Designing a minibinder against a CheY-like chemotaxis protein

The starting design is a helical minibinder of 94 residues that rests its third and fourth helices against a CheY-like chemotaxis protein from Mangrovibacterium. All structures and outcomes here are computed predictions, and none comes from an experiment.

Target sequence: MIVVDSLKILIAEDVESNFLYLNAVLSKIKAEIVWAKNGREAVELFKKHENFDLILMDLQMPEMNGYEATRLIKSINPNIRIIAQTAFAMAEDRAKALEAGCDEYLAKPIRSKDLLNLVEKFMHV

Starting binder sequence: SKEKRMKRILGIIVLILLLILAASLSAEEFAKKADEIMEKVGPKLGYESLKIVNGRVPLYAAKRYTDKKGEEALAKLFARMEKYERKAKAAEAQ

Backbone model:
Amino acid sequence: MIVVDSLKILIAEDVESNFLYLNAVLSKIKAEIVWAKNGREAVELFKKHENFDLILMDLQMPEMNGYEATRLIKSINPNIRIIAQTAFAMAEDRAKALEAGCDEYLAKPIRSKDLLNLVEKFMHV
Amino acid sequence: SKEKRMKRILGIIVLILLLILAASLSAEEFAKKADEIMEKVGPKLGYESLKIVNGRVPLYAAKRYTDKKGEEALAKLFARMEKYERKAKAAEAQ
Repeated sequence: MIVVDSLKILIAEDVESNFLYLNAVLSKIKAEIVWAKNGREAVELFKKHENFDLILMDLQMPEMNGYEATRLIKSINPNIRIIAQTAFAMAEDRAKALEAGCDEYLAKPIRSKDLLNLVEKFMHV
Repeated sequence: SKEKRMKRILGIIVLILLLILAASLSAEEFAKKADEIMEKVGPKLGYESLKIVNGRVPLYAAKRYTDKKGEEALAKLFARMEKYERKAKAAEAQ
């Protein structure tokens, strides 16, 4: 079995400070990061590359929000794994993320341990 | 420029103040006080200062406040801080 250590992760996040944080955390596992600065760009980059292992999707982006982007991306590849990021911790927000097609969800502020554990969960061993 | 230097100084002051508050207060008390401060000064900070504040304060809060108490208040605070960063970016992109 040939093991490829690098993961290709699409991060959809319009707030630069949040992106820089997520990028720093995920650099610890040597992930290849592609940054989408809004939902439209996330969809465009997903269509262009189609080899992402995982998407981190901020649901509260302006223009095309993360819910819309998730629905479009899942319509292209229903099996792509999407972890939602949200500023809201209520069960109603989690339900909306799952309804849109997100596979898991993390409330902000995101702890590095929780993010890494969740990424490892999706990526097996 | 003098204006740019003053925004940087204000940003440093706000950063230090918010970190002191996060170290001293419960999550709910911190979120309330920080929200009041950011409502007054957030629109006056430059983009670079807001990136530093938004990059450091939520990370510290995530390490400091490990239970669910105050989670909604923190989420509301950080969503507002993100809006200030968006606005500052747009203003400086002109």

On binder helix 3, Tyr47 hydrogen-bonds to target Glu16, and Lys51 forms a salt bridge with the same residue. Binder Leu59 lies against target Tyr21, and binder Ala62 against target Pro109. From helix 4, Ala75 and Phe78 meet target Ala87 and Pro109, respectively.

Further along helix 4, three charged side chains gather around target Val15. Binder Glu82 pairs with target Lys108 and hydrogen-bonds to target Asn18, binder Glu85 hydrogen-bonds to target Ser17, and binder Arg86 pairs with target Asp14. Each round introduces mutations into the best binder so far, called the incumbent, and is judged against it.

1. The double mutation p.Glu72Met/p.Arg86Tyr is predicted to be strongly deleterious. Binder Glu72, on helix 4, only grazes target Met90. Binder Arg86 does much more: besides its salt bridge, it rests against target Val15 and Pro62 and hydrogen-bonds to the backbone of target Gln60. The variant cannot be placed reliably on the target. Losing the arginine is the likelier cause, although this round cannot separate the two mutations.

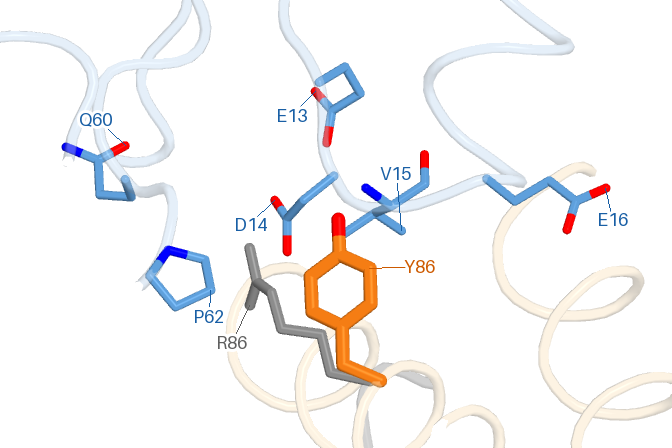
Binder p.Arg86Tyr is overlaid on the earlier pose near target Asp14, Val15, Gln60 and Pro62, with the old side chain gray, the new one orange and target residues blue. Dashes in these pictures mark polar contacts in a single prediction; the text counts only contacts that most of the models share.

2. The calculation strongly disfavors p.Ala62Asp. The small methyl group of Ala62, on binder helix 3, sits against the ring of target Pro109, and with aspartate no dependable binding mode emerges. A carboxylate pressed against a nonpolar ring would plausibly shed water without gaining a polar partner.

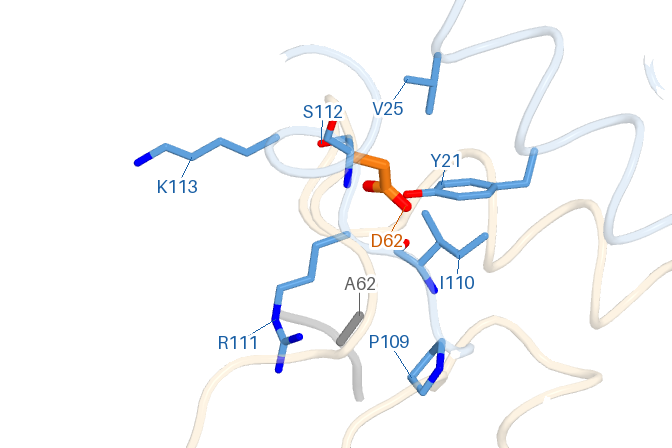
Binder p.Ala62Asp is overlaid on the earlier pose near target Tyr21, Pro109 and Arg111.

3. For p.Lys51Glu, the predicted effect is large and negative. Lys51, on binder helix 3, lies along target Glu16 and neutralizes its charge. Glutamate would put two acids side by side, which may be why the variant has no well-defined position on the target.

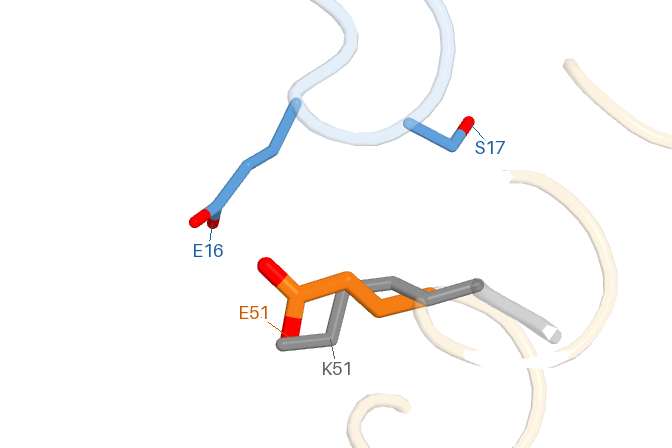
Binder p.Lys51Glu is shown with target Glu16 and Ser17.

4. The mutation p.Arg86Ile is predicted to be highly deleterious. Isoleucine could in principle offer nonpolar surface to target Val15, but it can replace neither the salt bridge to target Asp14 nor the hydrogen bond to target Gln60. The modelled complex becomes uncertain, suggesting that hydrophobicity alone is insufficient here.

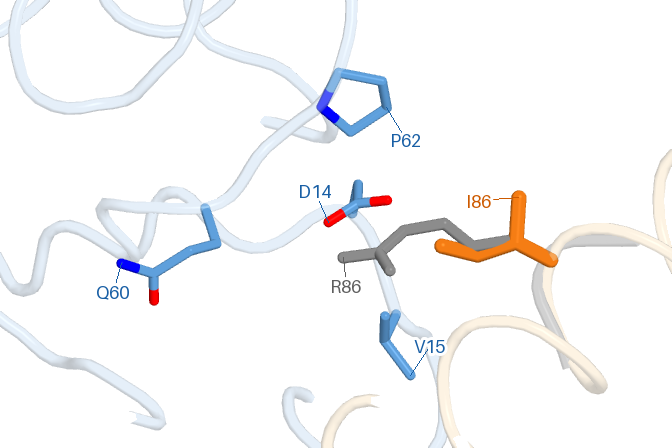
Binder p.Arg86Ile is overlaid on the earlier pose beside target Asp14, Val15, Gln60 and Pro62.

5. On its own, p.Arg86Tyr is strongly disfavored by the calculation. Again there is no trustworthy placement, so the result of round 1 can arise without Met72. Tyrosine is large and can donate a hydrogen bond, but it lacks the positive charge that target Asp14 appears to call for.

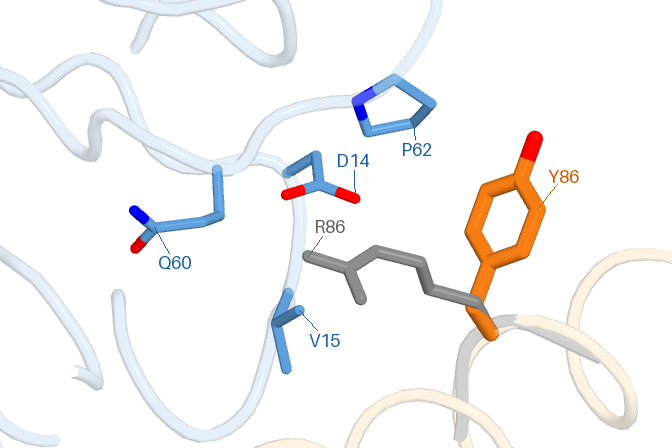
Binder p.Arg86Tyr is overlaid on the earlier pose among target Asp14, Val15, Gln60 and Pro62.

6. The predicted effect of p.Tyr65Asn/p.Asp67Gln is negative. Both positions lie in the binder loop between helices 3 and 4, and neither original residue touches the target consistently. The variant nevertheless docks without confidence, which the contacts do not explain. The starting design remains the incumbent.

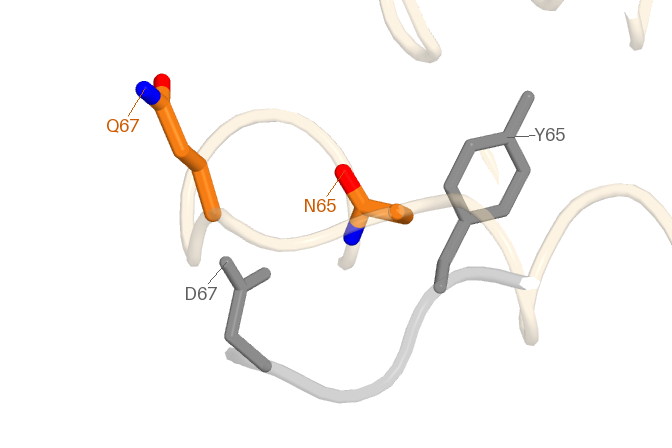
Binder p.Tyr65Asn/p.Asp67Gln is shown, with no target residue near enough to draw.

7. The pair p.Gly55Val/p.Tyr65Asp is predicted to be beneficial, and both mutations enter the incumbent. On binder helix 3, Gly55 hardly reaches target Ser17, whereas valine settles against target Ser17 and Leu20. Loop position 65 has no lasting target contact before or after.

The interface also shifts: binder Pro58, Leu59 and Glu85 gain packing with target Tyr21, Ala24 and Ser17, respectively, while binder Ala62 and Ala75 lose theirs with target Pro109 and Ala87. Valine plausibly fills a gap and stiffens the helix, but neither mutation can be credited alone.

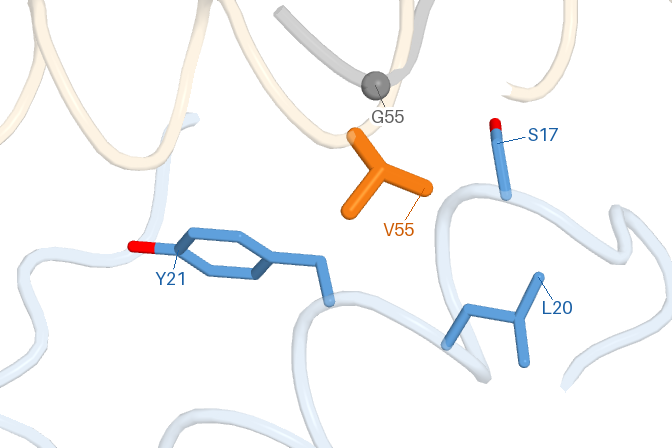
Binder p.Gly55Val appears with target Ser17, Leu20 and Tyr21.

8. The mutation p.Thr66Asp is predicted to be neutral and is not kept. Old and new side chains at this binder loop position only brush target Arg111, so the added charge yields no salt bridge. Elsewhere, binder Leu74 gains contact with target Pro109 as binder Leu59 leaves target Ala24.

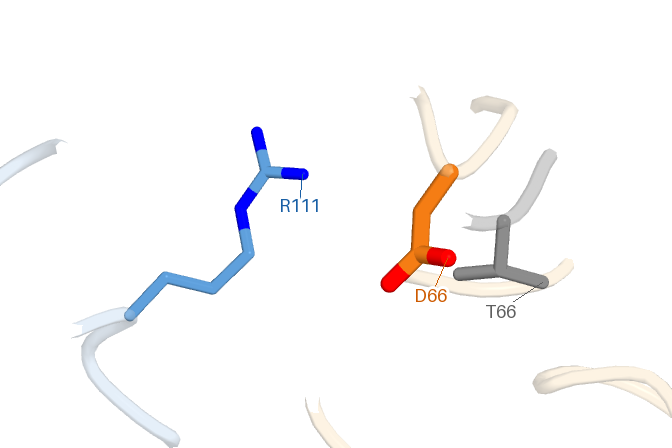
Binder p.Thr66Asp is drawn beside target Arg111.

9. With p.Asn54His/p.Pro58Phe, the predicted effect is neutral, and the incumbent stands. On binder helix 3, His54 turns a marginal contact with target Ser17 into packing and a hydrogen bond. Binder Phe58 reaches target Asn18 and Pro109 as well as target Tyr21, which proline already touches.

Among other shifts, binder Ala62 gains target Tyr21, while binder Glu85 loses its packing with target Ser17 and binder Leu59 with target Ala24. Gains and losses may cancel: a richer set of contacts need not improve a design.

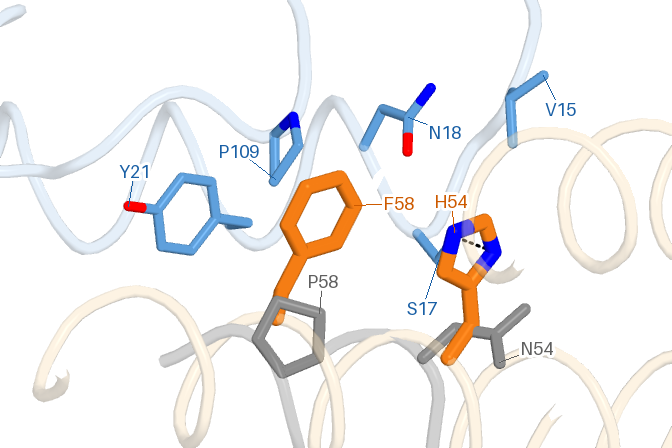
Binder p.Asn54His/p.Pro58Phe is shown with target Ser17, Asn18, Tyr21 and Pro109.

10. The calculation heavily disfavors p.Glu85Tyr/p.Arg86Phe. In the incumbent, binder Glu85 hydrogen-bonds to both the side chain and backbone of target Ser17, while binder Arg86 holds target Asp14. With two aromatic rings in their place, no reliable complex is found, probably because the rings cannot reproduce this polar network.

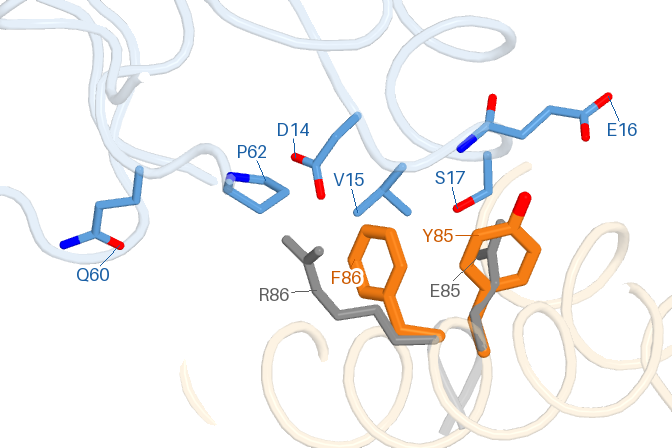
Binder p.Glu85Tyr/p.Arg86Phe is overlaid on the earlier pose near target Asp14, Val15, Glu16 and Ser17.

11. The single mutation p.Glu85Leu is predicted to be severely deleterious. The binder's placement becomes doubtful even with its Arg86 intact. Leucine might still cover target Val15, but its side chain cannot accept hydrogen bonds from target Ser17, which likely contributes to the loss.

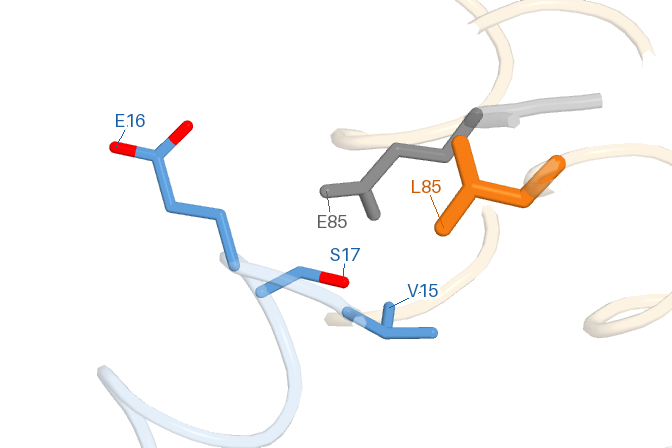
Binder p.Glu85Leu appears with target Val15, Glu16 and Ser17.

12. The combination p.Lys51Glu/p.Phe78Leu is disfavored by the calculation. Binder Glu51 gives up the salt bridge to target Glu16 and finds no other steady partner. On helix 4, Leu78 keeps the contact with target Pro109 and adds target Lys108. Binder Pro58 and Leu59 lose their packing with target Tyr21 and Ala24, respectively, as though helix 3 loosens. Round 3 makes the charge reversal the main suspect, but the effect of Leu78 is not isolated.

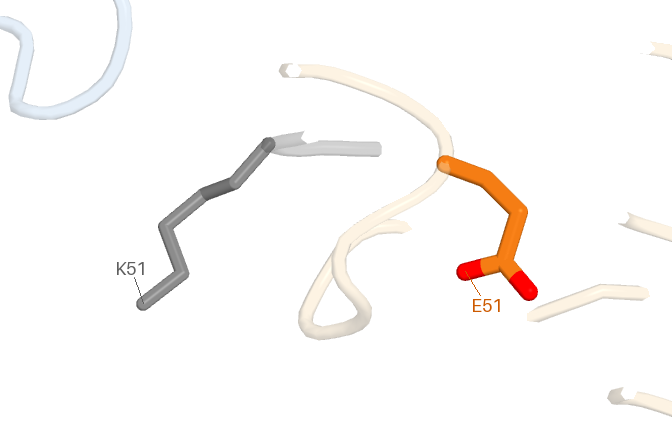
Binder p.Lys51Glu is shown with the old binder overlaid on the new pose and no target residue near enough to draw.

13. For p.Phe78Tyr/p.Glu85Gln, the predicted effect is strongly negative. Binder Tyr78 still meets target Pro109, binder Gln85 retains the packing and hydrogen bonds around target Val15 and Ser17, and binder Lys51 even gains target Leu20. The contacts therefore do not account for the result. A neutral amide may make weaker hydrogen bonds than a carboxylate, or the new hydroxyl may be poorly accommodated.

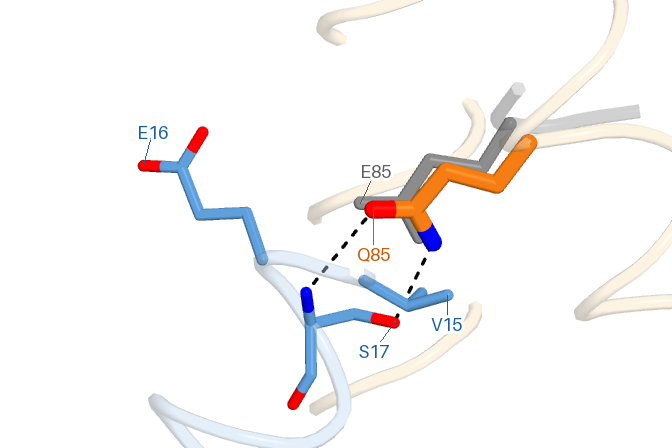
Binder p.Glu85Gln is drawn with target Val15, Glu16 and Ser17.

14. The pair p.Ala75Phe/p.Arg86His is predicted to be strongly deleterious. Binder Ala75 lightly touches target Lys108 and Pro109, where a phenyl ring might crowd the interface. Histidine is shorter than arginine and mostly uncharged, making it a poor partner for target Asp14. The variant has no dependable pose, and either change could contribute.

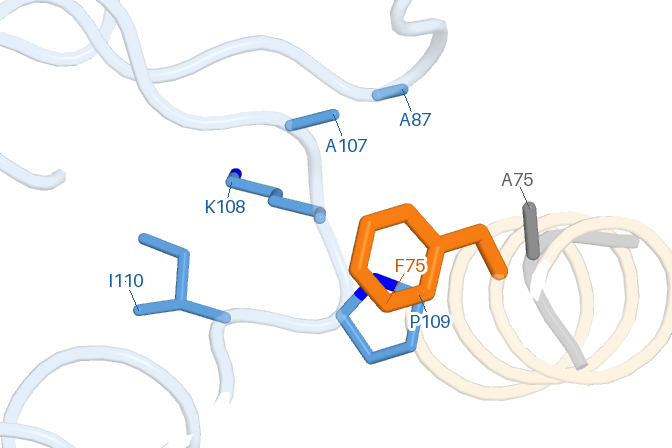
Binder p.Ala75Phe is overlaid on the earlier pose near target Ala87, Lys108 and Pro109.

15. Made in the current incumbent, p.Arg86Tyr again has a large negative predicted effect. Binder Arg86 here pairs with target Asp14 and leans on target Val15, and without it the docking is uncertain. The mutations from round 7 evidently do not compensate for its loss.

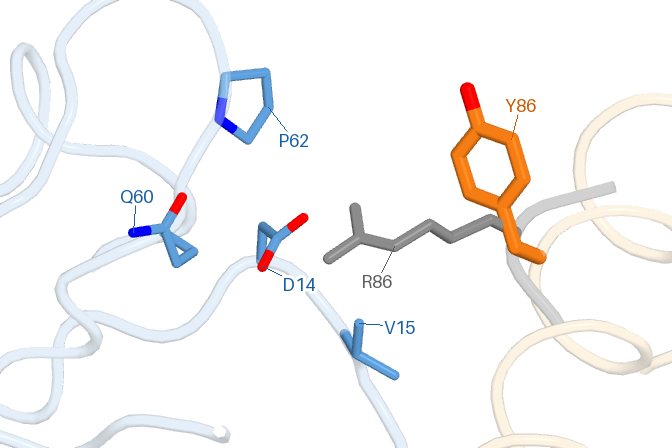
Binder p.Arg86Tyr is overlaid on the earlier pose with target Asp14, Val15, Gln60 and Pro62.

16. The calculation disfavors p.Lys51Ala/p.Leu59Tyr. Binder Ala51 loses target Glu16 and merely skims target Ser17, while binder Tyr59 keeps target Tyr21 but loses target Ala24. Binder Ala62 gains a backbone hydrogen bond to target Arg111, yet binder Pro58 and Glu85 each lose packing. Removing the salt bridge may be costly even without charge repulsion, although Tyr59 could share the blame.

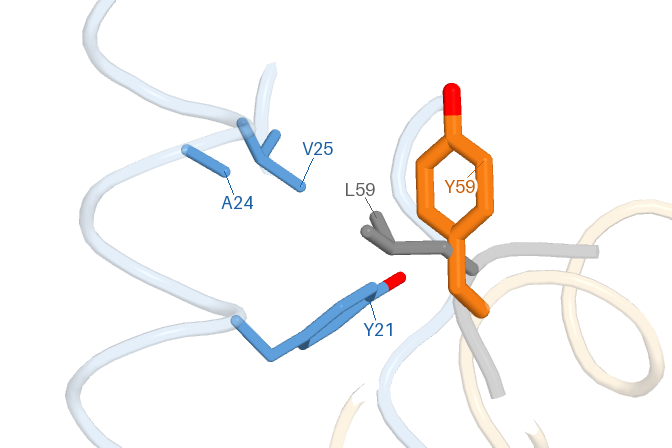
Binder p.Leu59Tyr appears with target Tyr21, Ala24 and Val25.

17. Taken alone, p.Pro58Phe is favored by the calculation and joins the incumbent. Where proline meets only target Tyr21, the phenyl ring spreads across target Ser17, Asn18 and Tyr21. Binder Ala62 also gains target Tyr21, and binder Glu85 adds a hydrogen bond to the backbone of target Glu16, though binder Leu59 loses target Ala24.

The ring probably covers this surface better, and replacing proline may regularize helix 3. Round 9 differs only by binder His54, which thus appears to cancel the benefit, perhaps by competing for space at target Ser17.

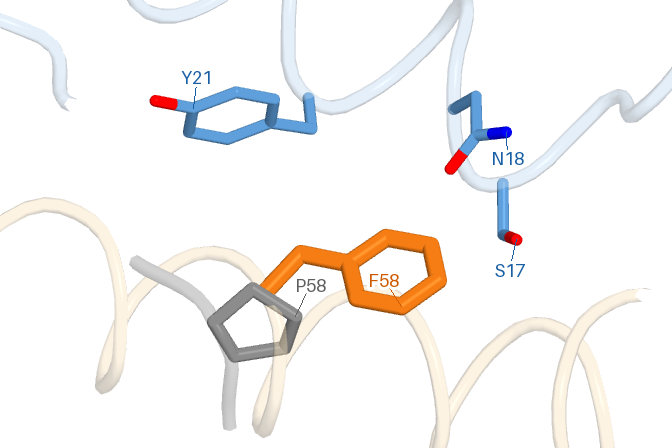
Binder p.Pro58Phe is shown with target Ser17, Asn18 and Tyr21.

18. The reversion p.Asp65Tyr is predicted to be deleterious. Although binder Asp65 has no steady partner in round 7, it forms a salt bridge with target Arg111 in the present incumbent. Tyrosine makes no consistent contact, and binder Ala75 also loses its packing with target Phe88. This single change supports aspartate in the loop, probably because of the charge pairing.

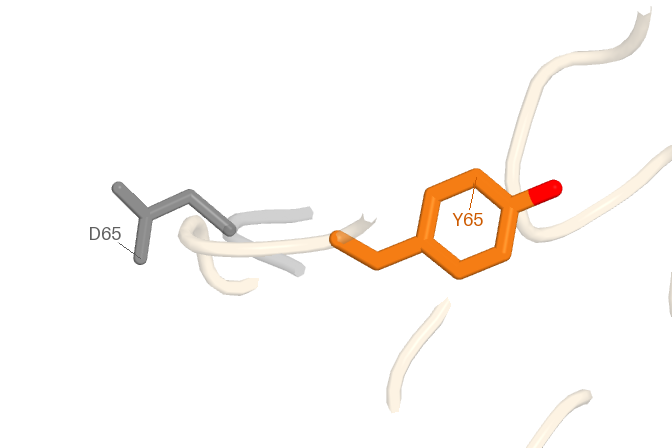
Binder p.Asp65Tyr is shown with the old binder overlaid on the new pose and no target residue within drawing range.

19. The predicted effect of p.Ala61Asp is neutral, so the incumbent is unchanged. Ala61, on binder helix 3, scarcely contacts target Pro109 and Arg111. Aspartate gains a salt bridge and a backbone hydrogen bond with that arginine, but binder Asp65 loses its own bridge to it. One acid seems to stand in for the other, and extra packing by binder Lys51 and Val55 brings no clear net gain.

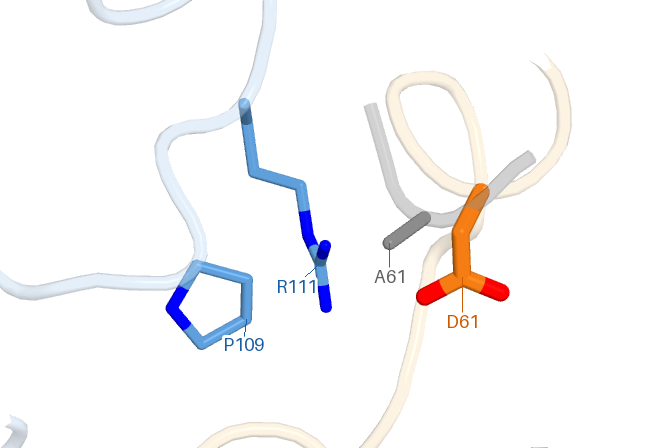
Binder p.Ala61Asp is drawn with target Pro109 and Arg111.

The best design overall is the incumbent from round 17, carrying p.Gly55Val/p.Pro58Phe/p.Tyr65Asp. The calculation favors it strongly over the start and models its interface with confidence.

Final binder sequence: SKEKRMKRILGIIVLILLLILAASLSAEEFAKKADEIMEKVGPKLGYESLKIVNVRVFLYAAKRDTDKKGEEALAKLFARMEKYERKAKAAEAQ

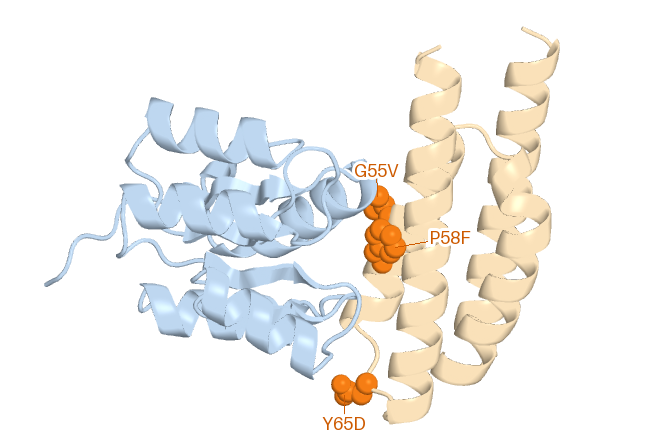
The whole final complex is shown with the target pale blue, the binder pale orange and the side chains that differ from the start as orange spheres.

Against this target, the predictions favor a binder with well-matched charged anchors. On helix 4 these are Arg86, facing target Asp14, and Glu85, accepting hydrogen bonds from target Ser17 and the neighboring backbone. On helix 3, Lys51 faces target Glu16. Every variant that replaces one of these fares worse. Binder Tyr47 and Glu82 add polar contacts, but their importance is untested.

Beside the anchors, the predictions favor nonpolar side chains against the target helix bearing Ser17, Leu20 and Tyr21: an aromatic ring at binder position 58 and, less certainly, valine at 55. Binder Leu59 and Ala62 extend this patch, while binder Leu74 and Phe78 cover target Pro109. One acid near target Arg111, supplied by binder Asp65, appears sufficient, since another at 61 or 66 adds no predicted benefit. The changes the predictions disfavor are an acid at binder position 51 or 62, and any of the tested exchanges of the charges at 85 and 86 for nonpolar or aromatic bulk.